# Antibody recognition of a YdhG-like domain-containing protein

The target was a YdhG-like domain-containing protein from Actinomycetes.

Target sequence: MGDVDKILEKGGALTRQVHELLLELFPDAVLTADDENIGYGTTTGYKGLKFTVAPFSGYVRLGIAGGAALDDPANLMQGTGKVHRHLKVRSAGQLADPALRDLLAAALE

Starting antibody Fv, numbered sequentially along each chain: VH: QVQLVQSGAEVKKPGASVKVSCKASGYTFTKYSMHWVRQAPGQGLEWMGYISPDGGDTNYHQNFKDRVTMTRDTSISTAYMELSRLRSDDTAVYYCARNRSMFSPLGQLDPWGQGTTVTVSS VL: DIVMSQSPSSLSASVGDRVTITCKSSQSVFDEDWGQNSLAWYQQKPGKSPKLLIYWGDSLQSGVPDRFSGSGSGTDFTLTISSLQPEDFATYYCQQGKTSITFGQGTKLEIK

Structure prediction before any mutation:
Amino acid sequence: MGDVDKILEKGGALTRQVHELLLELFPDAVLTADDENIGYGTTTGYKGLKFTVAPFSGYVRLGIAGGAALDDPANLMQGTGKVHRHLKVRSAGQLADPALRDLLAAALE
Amino acid sequence: QVQLVQSGAEVKKPGASVKVSCKASGYTFTKYSMHWVRQAPGQGLEWMGYISPDGGDTNYHQNFKDRVTMTRDTSISTAYMELSRLRSDDTAVYYCARNRSMFSPLGQLDPWGQGTTVTVSS
Amino acid sequence: DIVMSQSPSSLSASVGDRVTITCKSSQSVFDEDWGQNSLAWYQQKPGKSPKLLIYWGDSLQSGVPDRFSGSGSGTDFTLTISSLQPEDFATYYCQQGKTSITFGQGTKLEIK
């Protein structure tokens, strides 16, 4: 069982749904994982990182590398730092929001 | 099993250099930064810097910037720390320690190597 | 550098005791990008390398007994051992990793 599969198993259905959305939008993602996160990027290291996924009790944290520089007209992102942002996904209904897809697509530019 | 194995003890004279090796196994070496931390006898822990193995980018603490060089050989999953112009107060145990997260060069450290004792005496 | 100050410097306790060790930083160690405190606790026994106990201020490292817990935020952090065991007599260090790496001076926990 690969390291990505271990995170997906721990996180259950909602984590799998976020993972599948990210692969839909970013089919060429290089996938990596440590004990906490799945990473989605252009390389295996933190350089080129685009997204992270970490399961928590009650939500999935979806990290957006460089998200502070993105327009967020729907105010989906959280975080106050200078570079990255994140959002908490608590239900599958959030993944159907076209504003979320637009934000994630913009992060890939 | 993730493991960091360091080279053996060194005895040096003031003014010399020492190069300590840290061989990694059980994980993909290029995915994680490697830190170096030292501990003088009876003292606490002092961070020296890190190297990112896939690009070789380094970040050295101000106290060591003039004298430390951190390198790696990705073909044998080995990191190196060289400290030059040694003084008697460089006598310490030198540890390599992996960054716990592969998604940041800083944070928390796990695992640690067994340590390499460097003794600097005239 | 962010200065990390631990209290107490040393502590004597008996098996079964509840032990608390505190760590105070000169500036906030809260990572605004990820919304987590960049604070770790380590255990070091004589002649051994440090062992990670707690990361992100309050998260228990895999394989560490749940009698260890971390709490606090920003500048003030606490390591708690809920029921001290014979193998817990060691030196404990806090560490911030926000802008660089700095360690507290250590707390030596000894058997009473």

Every structure and outcome described here was predicted by computation, and none was measured.

## 1. VL E32L

The starting design served as the first template, and VL E32L replaced an acid in its CDR-L1 with a hydrophobic side chain. The template could not be placed reliably on the target, so the glutamate's contacts were unknown. The candidate was less likely to bind, by the model, and was set aside. Its placement was also uncertain, leaving no structural explanation.

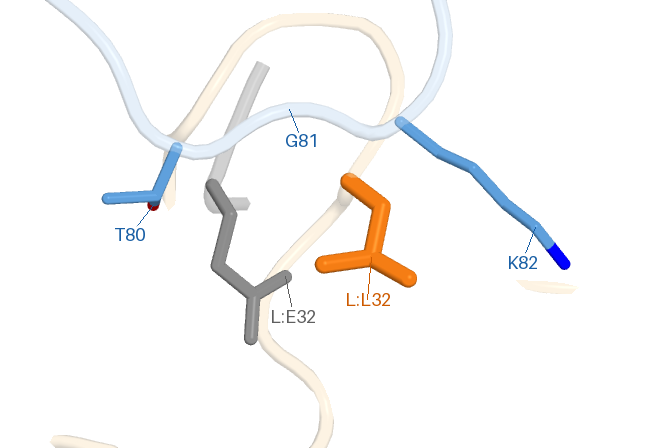
VL E32L is shown with the old side chain in gray, the new one in orange, and target T80, G81 and K82 in blue. Only one of the repeated predictions is pictured each time, with dashes for its possible hydrogen bonds; a bond that most other predictions lack is treated as absent in the text.

## 2. VH K31E

VH K31E reversed the charge of a CDR-H1 lysine whose contacts were likewise undefined. This mutation was expected to help, and the candidate became the template. The Fv now took a definite position, with VH E31 resting against T44 in a target loop. The glutamate formed no salt bridge, so removing the lysine may have mattered more than adding an acid.

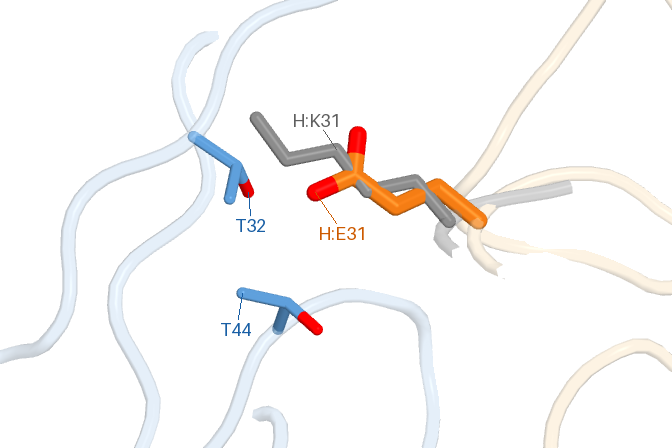
VH K31E is shown with target T32 and T44.

## 3. VH D54L

In CDR-H2, VH D54L substituted leucine for an aspartate that lay against target K47. The predicted likelihood of binding stayed about the same, and the template was retained. The leucine lost the lysine contact and only grazed target T44, suggesting that the aspartate had contributed little in this setting.

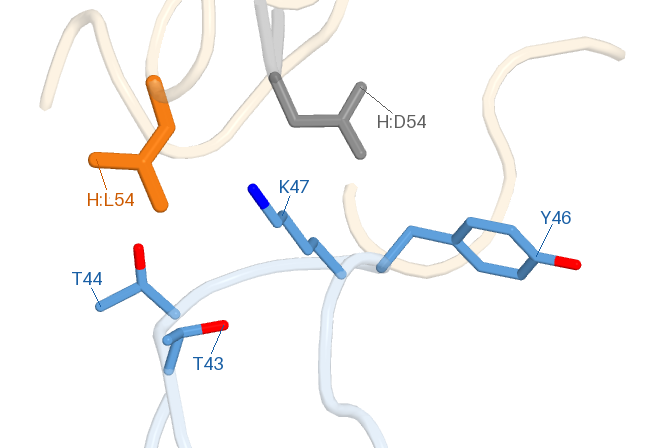
VH D54L is shown with target T43, T44, Y46 and K47.

## 4. VH D54E and VH M102A

VH D54E lengthened the acid beside target K47, while VH M102A shortened a CDR-H3 methionine that contacted target T32, A33 and D34 and hydrogen-bonded to the last through its backbone. The pair was expected neither to help nor to hurt, and was not kept.

VH E54 merely brushed target T44. VH A102 preserved the bond to target D34 and added a main-chain bond with target Y46. Elsewhere, VH E31 reached target T32 and VL Y55 bonded to target E36, but VL E32 lost its bond with target T80. These gains and losses may have cancelled.

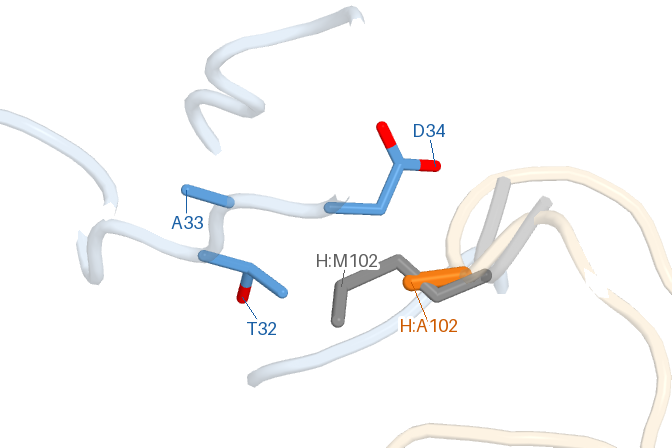
VH M102A is shown with target T32, A33 and D34.

## 5. VH E31D

VH E31D removed a methylene from the glutamate resting on target T44. By the model, the candidate was about as likely to bind as the template, which stayed in place. The aspartate scarcely reached the threonine, while VH F103 gained contact with target I38 and VL W56 with target E36. Close packing on the threonine therefore appeared dispensable.

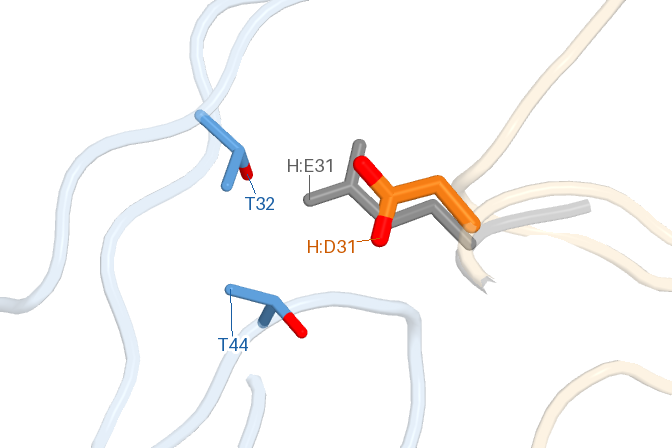
VH E31D is shown with target T32 and T44.

## 6. VL E32L

VL E32L was next made in the template carrying VH K31E. Here VL E32 lay against target T80 and shared a main-chain hydrogen bond with it. The mutation was expected to hurt and was dropped.

The leucine's backbone bonded to target G81 instead, and neighbouring VL D33 lost a backbone hydrogen bond to target H86. A hydrophobic side chain probably suited this polar loop less well and shifted CDR-L1 along it.

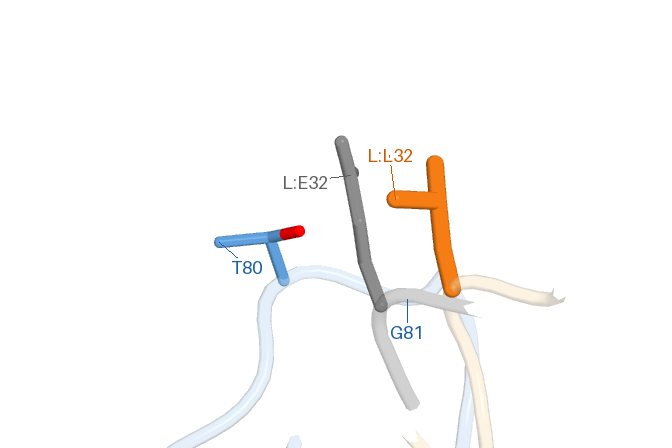
VL E32L is shown with target T80 and G81.

## 7. VH E31Y

VH E31Y exchanged the acid on target T44 for a neutral aromatic residue. Predicted binding was essentially unchanged, so glutamate remained. The tyrosine spanned target T32 and T44, and VH S101 gained a hydrogen bond to target D34. However, VL E32 and VL D33 lost bonds to the backbone of target T80 and H84, respectively, which may have offset the gains.

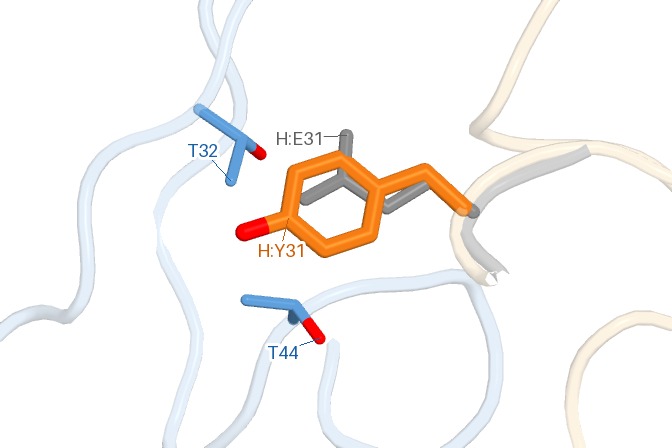
VH E31Y is shown with target T32 and T44.

## 8. VH S33N and VH M102A

VH S33N enlarged a CDR-H1 serine that hardly reached target Y46, and VH M102A trimmed the methionine lying across target T32, A33 and D34. By the model, this candidate was more likely to bind, and both mutations entered the template.

VH N33 hydrogen-bonded to target Y46, while VH A102 kept its packing and backbone bond with target D34. VH F103 gained contact with target strand residues A33 and I38, and VH E31 with target T32, although CDR-L1 lost bonds to target T80 and H86. The amide plausibly supplied reach, and the alanine room for the adjacent ring. Neither mutation was tested alone, so the credit belonged to the pair.

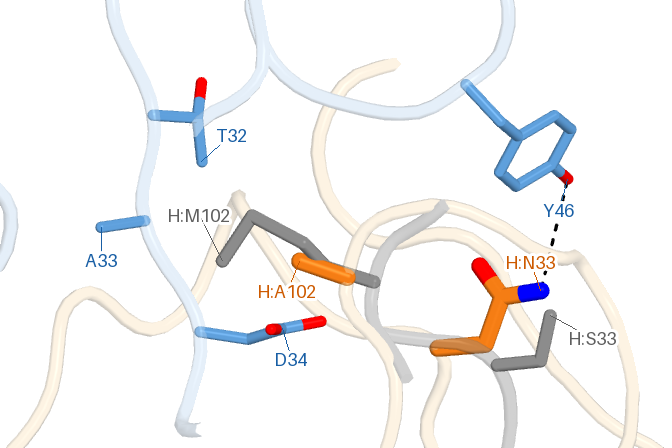
VH M102A and VH S33N are shown with target T32, A33, D34 and Y46.

## 9. VH E31Y

VH E31Y was repeated in the new template, where the glutamate touched both target T32 and T44. It made no appreciable difference to expected binding and was not adopted. Tyrosine covered the same threonines, VH A102 gained a main-chain bond with target Y46, and VH F103 reached target G45. The ring apparently offered little that glutamate did not.

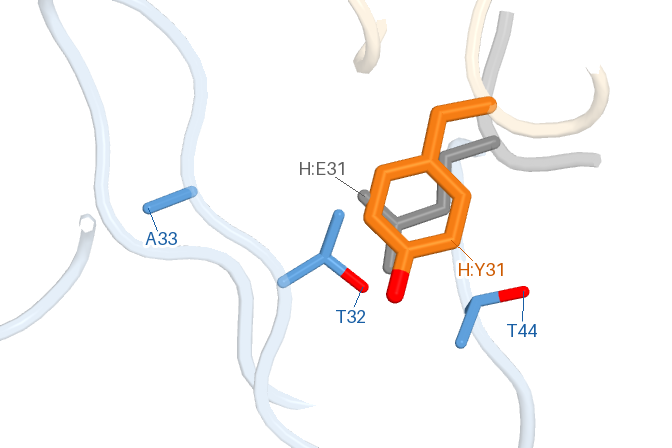
VH E31Y is shown with target T32, A33 and T44.

## 10. VH N33R and VH S104F

VH N33R replaced the asparagine bonded to target Y46, and VH S104F replaced a CDR-H3 serine that skimmed the same tyrosine. Together they were expected to hurt severely, and the template stood.

The arginine leaned on target Y46 without a hydrogen bond, and the phenylalanine made only glancing contact. VH F103 left target I38, and VL D33 lost contacts with target G81 and K82, although VL E32 gained a salt bridge to that lysine. Added bulk may have displaced the Fv across the site, but the blame could not be assigned to either mutation.

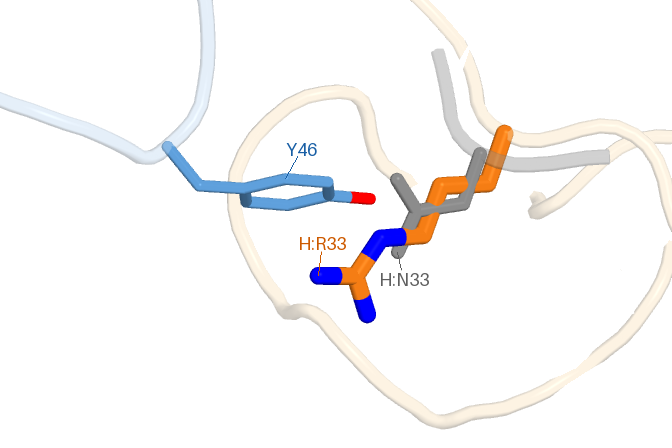
VH N33R is shown with target Y46.

## 11. VH G55D

VH G55D added a carboxylate at a CDR-H2 glycine that had no lasting contact with the target. The model rated the candidate more likely to bind, and it became the template.

The aspartate lay against target K47 and formed a salt bridge with it, and VH D54 now bridged to it too. Target Y46 gained packing from VH N33 and a hydrogen bond from VH S52. Surrounding the positive lysine with acids probably secured this whole stretch of target loop.

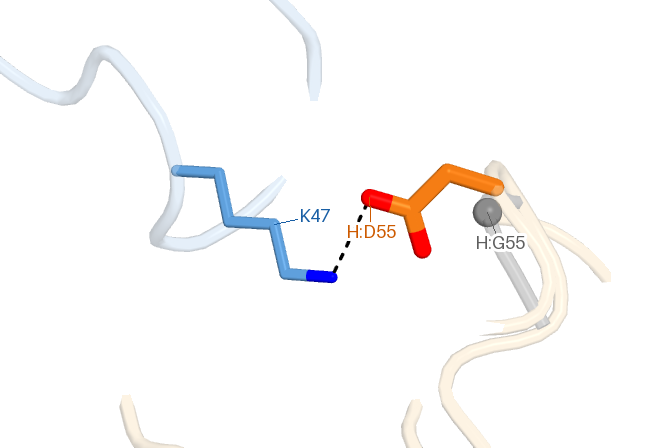
VH G55D is shown with target K47.

## 12. VH D54N and VL D33E

VH D54N neutralized an acid paired with target K47. VL D33E lengthened an aspartate that contacted target G81, V83 and H84 and hydrogen-bonded to the backbone of target K82, V83 and H84. Binding became less likely in the model, and neither mutation was kept.

VH N54 had no stable contact, VH S52 lost a bond to target K47, and VL E33 retained only its packing on target H84. The extra methylene probably carried the carboxylate out of register with the target backbone, though the VH mutation may also have contributed.

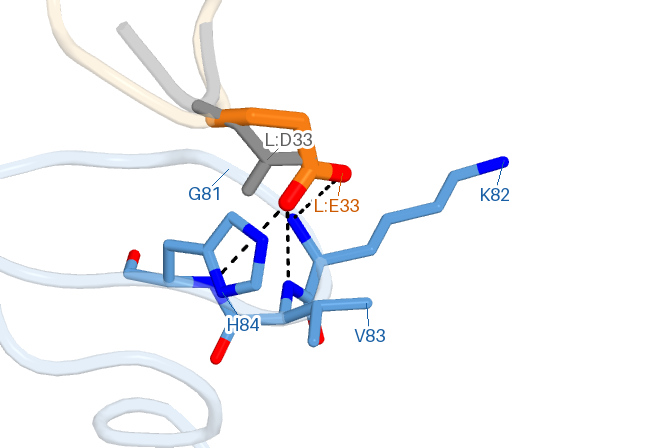
VL D33E is shown with target G81, K82, V83 and H84.

## 13. VL D33L

VL D33L replaced that same aspartate, seated along target G81 to H84, with a nonpolar residue of similar shape. The candidate was far less likely to bind, by the model, and was discarded.

Leucine touched target V83 and made a main-chain bond with target H84, but its side chain could accept no hydrogen bonds. Farther away, VH N33 lost packing on target Y46 and VH D54 lost its salt bridge. The carboxylate thus appeared to be an anchor that helped position both chains.

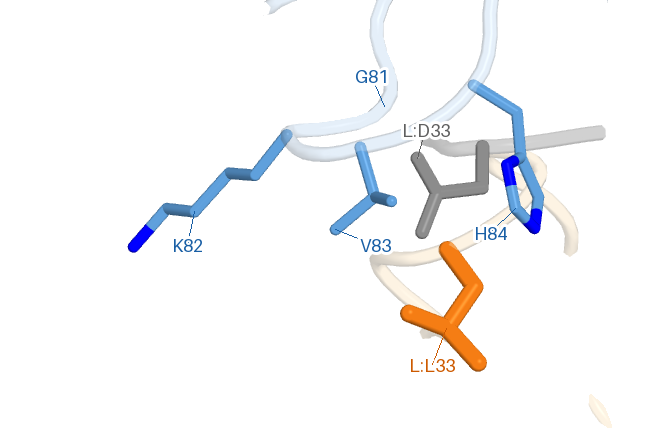
VL D33L is shown with target G81, K82, V83 and H84.

## 14. VH S52N

VH S52N put an amide in place of a CDR-H2 hydroxyl that hydrogen-bonded to target Y46 and K47. The mutation was expected to help and was carried forward.

Asparagine kept only the bond to target Y46, and the salt bridge from VH D54 to target K47 disappeared. The contacts did not explain the gain, although a better hydrogen-bond geometry at the tyrosine was one possibility.

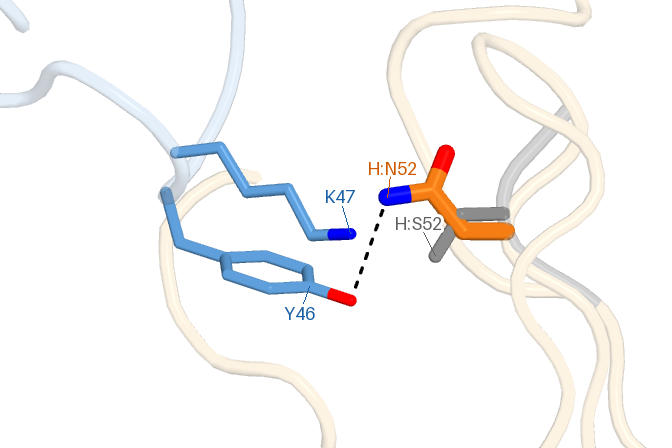
VH S52N is shown with target Y46 and K47.

## 15. VH D57E

VH D57E extended another CDR-H2 acid that formed a salt bridge with target K47. The model placed the candidate about level with the template, so aspartate stayed. Glutamate maintained the bridge, while VL Y55 lost its hydrogen bond to target E36. The flexible lysine could presumably accommodate an acid of either length.

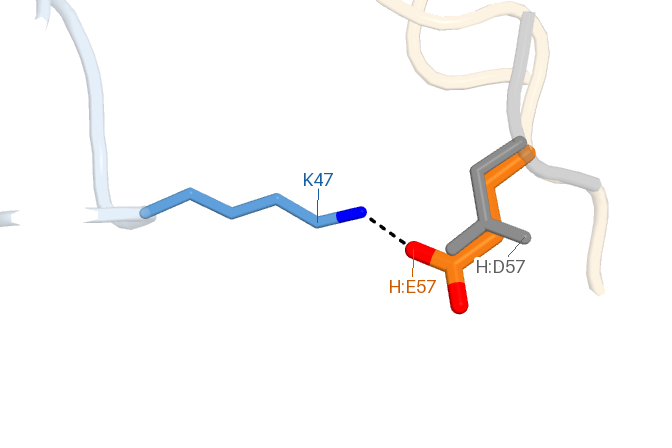
VH D57E is shown with target K47.

## 16. VH A102H

VH A102H introduced an imidazole where alanine sat against target D34 and used its backbone to bond with target D34 and Y46. This was expected to hurt greatly, and alanine was retained.

Histidine spread over target T32, A33 and D34, hydrogen-bonding to the threonine and to the backbone of target A33. However, the backbone bond to target D34 was lost, as was the contact of VH F103 with target T32. Both alanine and flexible methionine had preserved that bond, suggesting that the rigid ring disturbed the seating of CDR-H3 despite its added contacts.

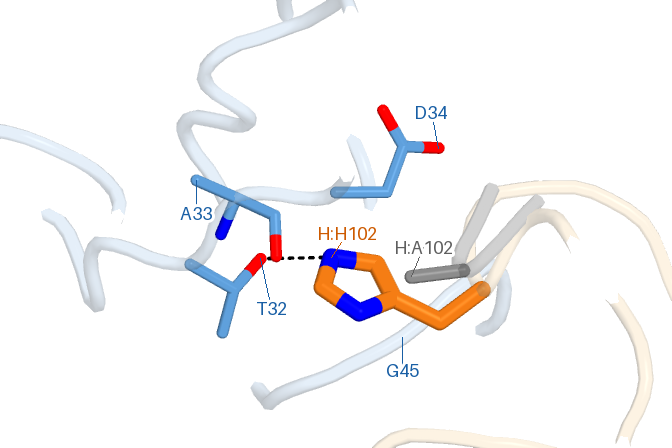
VH A102H is shown with target T32, A33, D34 and G45.

## 17. VL W56N

In CDR-L2, VL W56N replaced a tryptophan in marginal contact with target E36. Expected binding hardly moved, and the template was unchanged. Asparagine made no persistent contact, while VL E32 gained a main-chain bond with target T80 and VL W34 touched target G63. The indole at VL position 56 was probably peripheral to recognition.

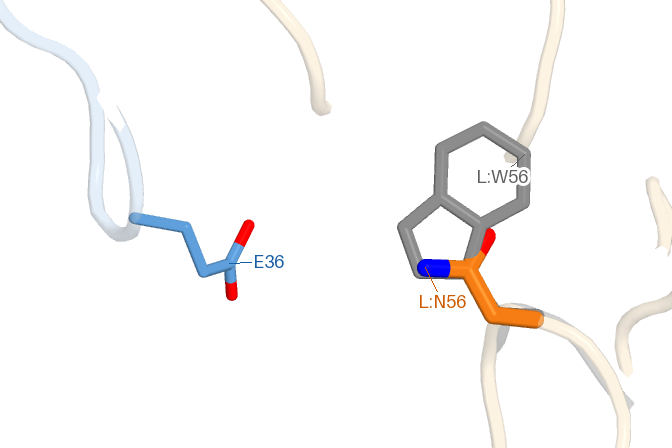
VL W56N is shown with target E36.

## The resulting design

Candidate 14 was the best of the series and was far more likely to bind than the starting design, by the model. It carried VH K31E, S33N, S52N, G55D and M102A with an unchanged VL, and its interface was predicted with confidence.

Final sequence: VH: QVQLVQSGAEVKKPGASVKVSCKASGYTFTEYNMHWVRQAPGQGLEWMGYINPDDGDTNYHQNFKDRVTMTRDTSISTAYMELSRLRSDDTAVYYCARNRSAFSPLGQLDPWGQGTTVTVSS VL: DIVMSQSPSSLSASVGDRVTITCKSSQSVFDEDWGQNSLAWYQQKPGKSPKLLIYWGDSLQSGVPDRFSGSGSGTDFTLTISSLQPEDFATYYCQQGKTSITFGQGTKLEIK

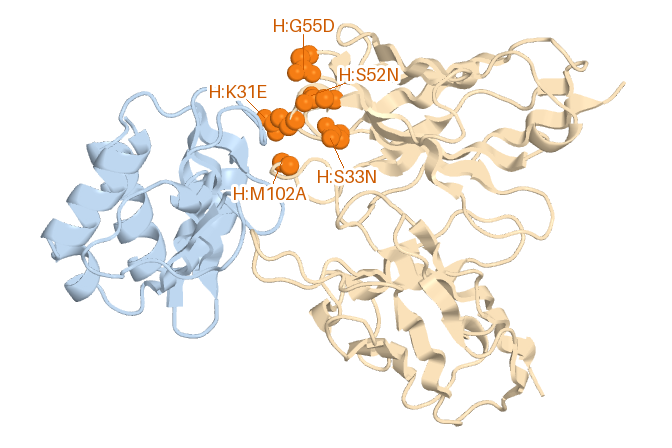
The final complex is shown with the target in pale blue, the Fv in pale orange, and the side chains that differ from the start as orange spheres.

## What the target asked of a binder

Around the target's Y46 and K47 loop, the predictions favored asparagines at VH 33 and VH 52 to hydrogen-bond with the tyrosine, and acids at VH 55 and VH 57 to pair with the lysine. Along target G81 to H84, they favored a short carboxylate at VL 33 to engage the backbone, with glutamate preferred to leucine at VL 32.

In CDR-H3, the favored arrangement had alanine at VH 102, its backbone bonded to target D34, beside the aromatic VH F103, which packed broadly against target residues including A33, I38, G39 and L49. That phenylalanine was never varied, so its importance was inferred from contacts alone. The same held for VH R100 and VL Y55 at target E36, and for VL W34 at target R61 and H84.

VH 54 and VL 56 were comparatively tolerant, and VH 31 accepted glutamate, aspartate or tyrosine. The predictions argued against lysine at VH 31, histidine at VH 102, the bulky pairing of VH R33 with VH F104, and the loss of the backbone-binding aspartate at VL 33.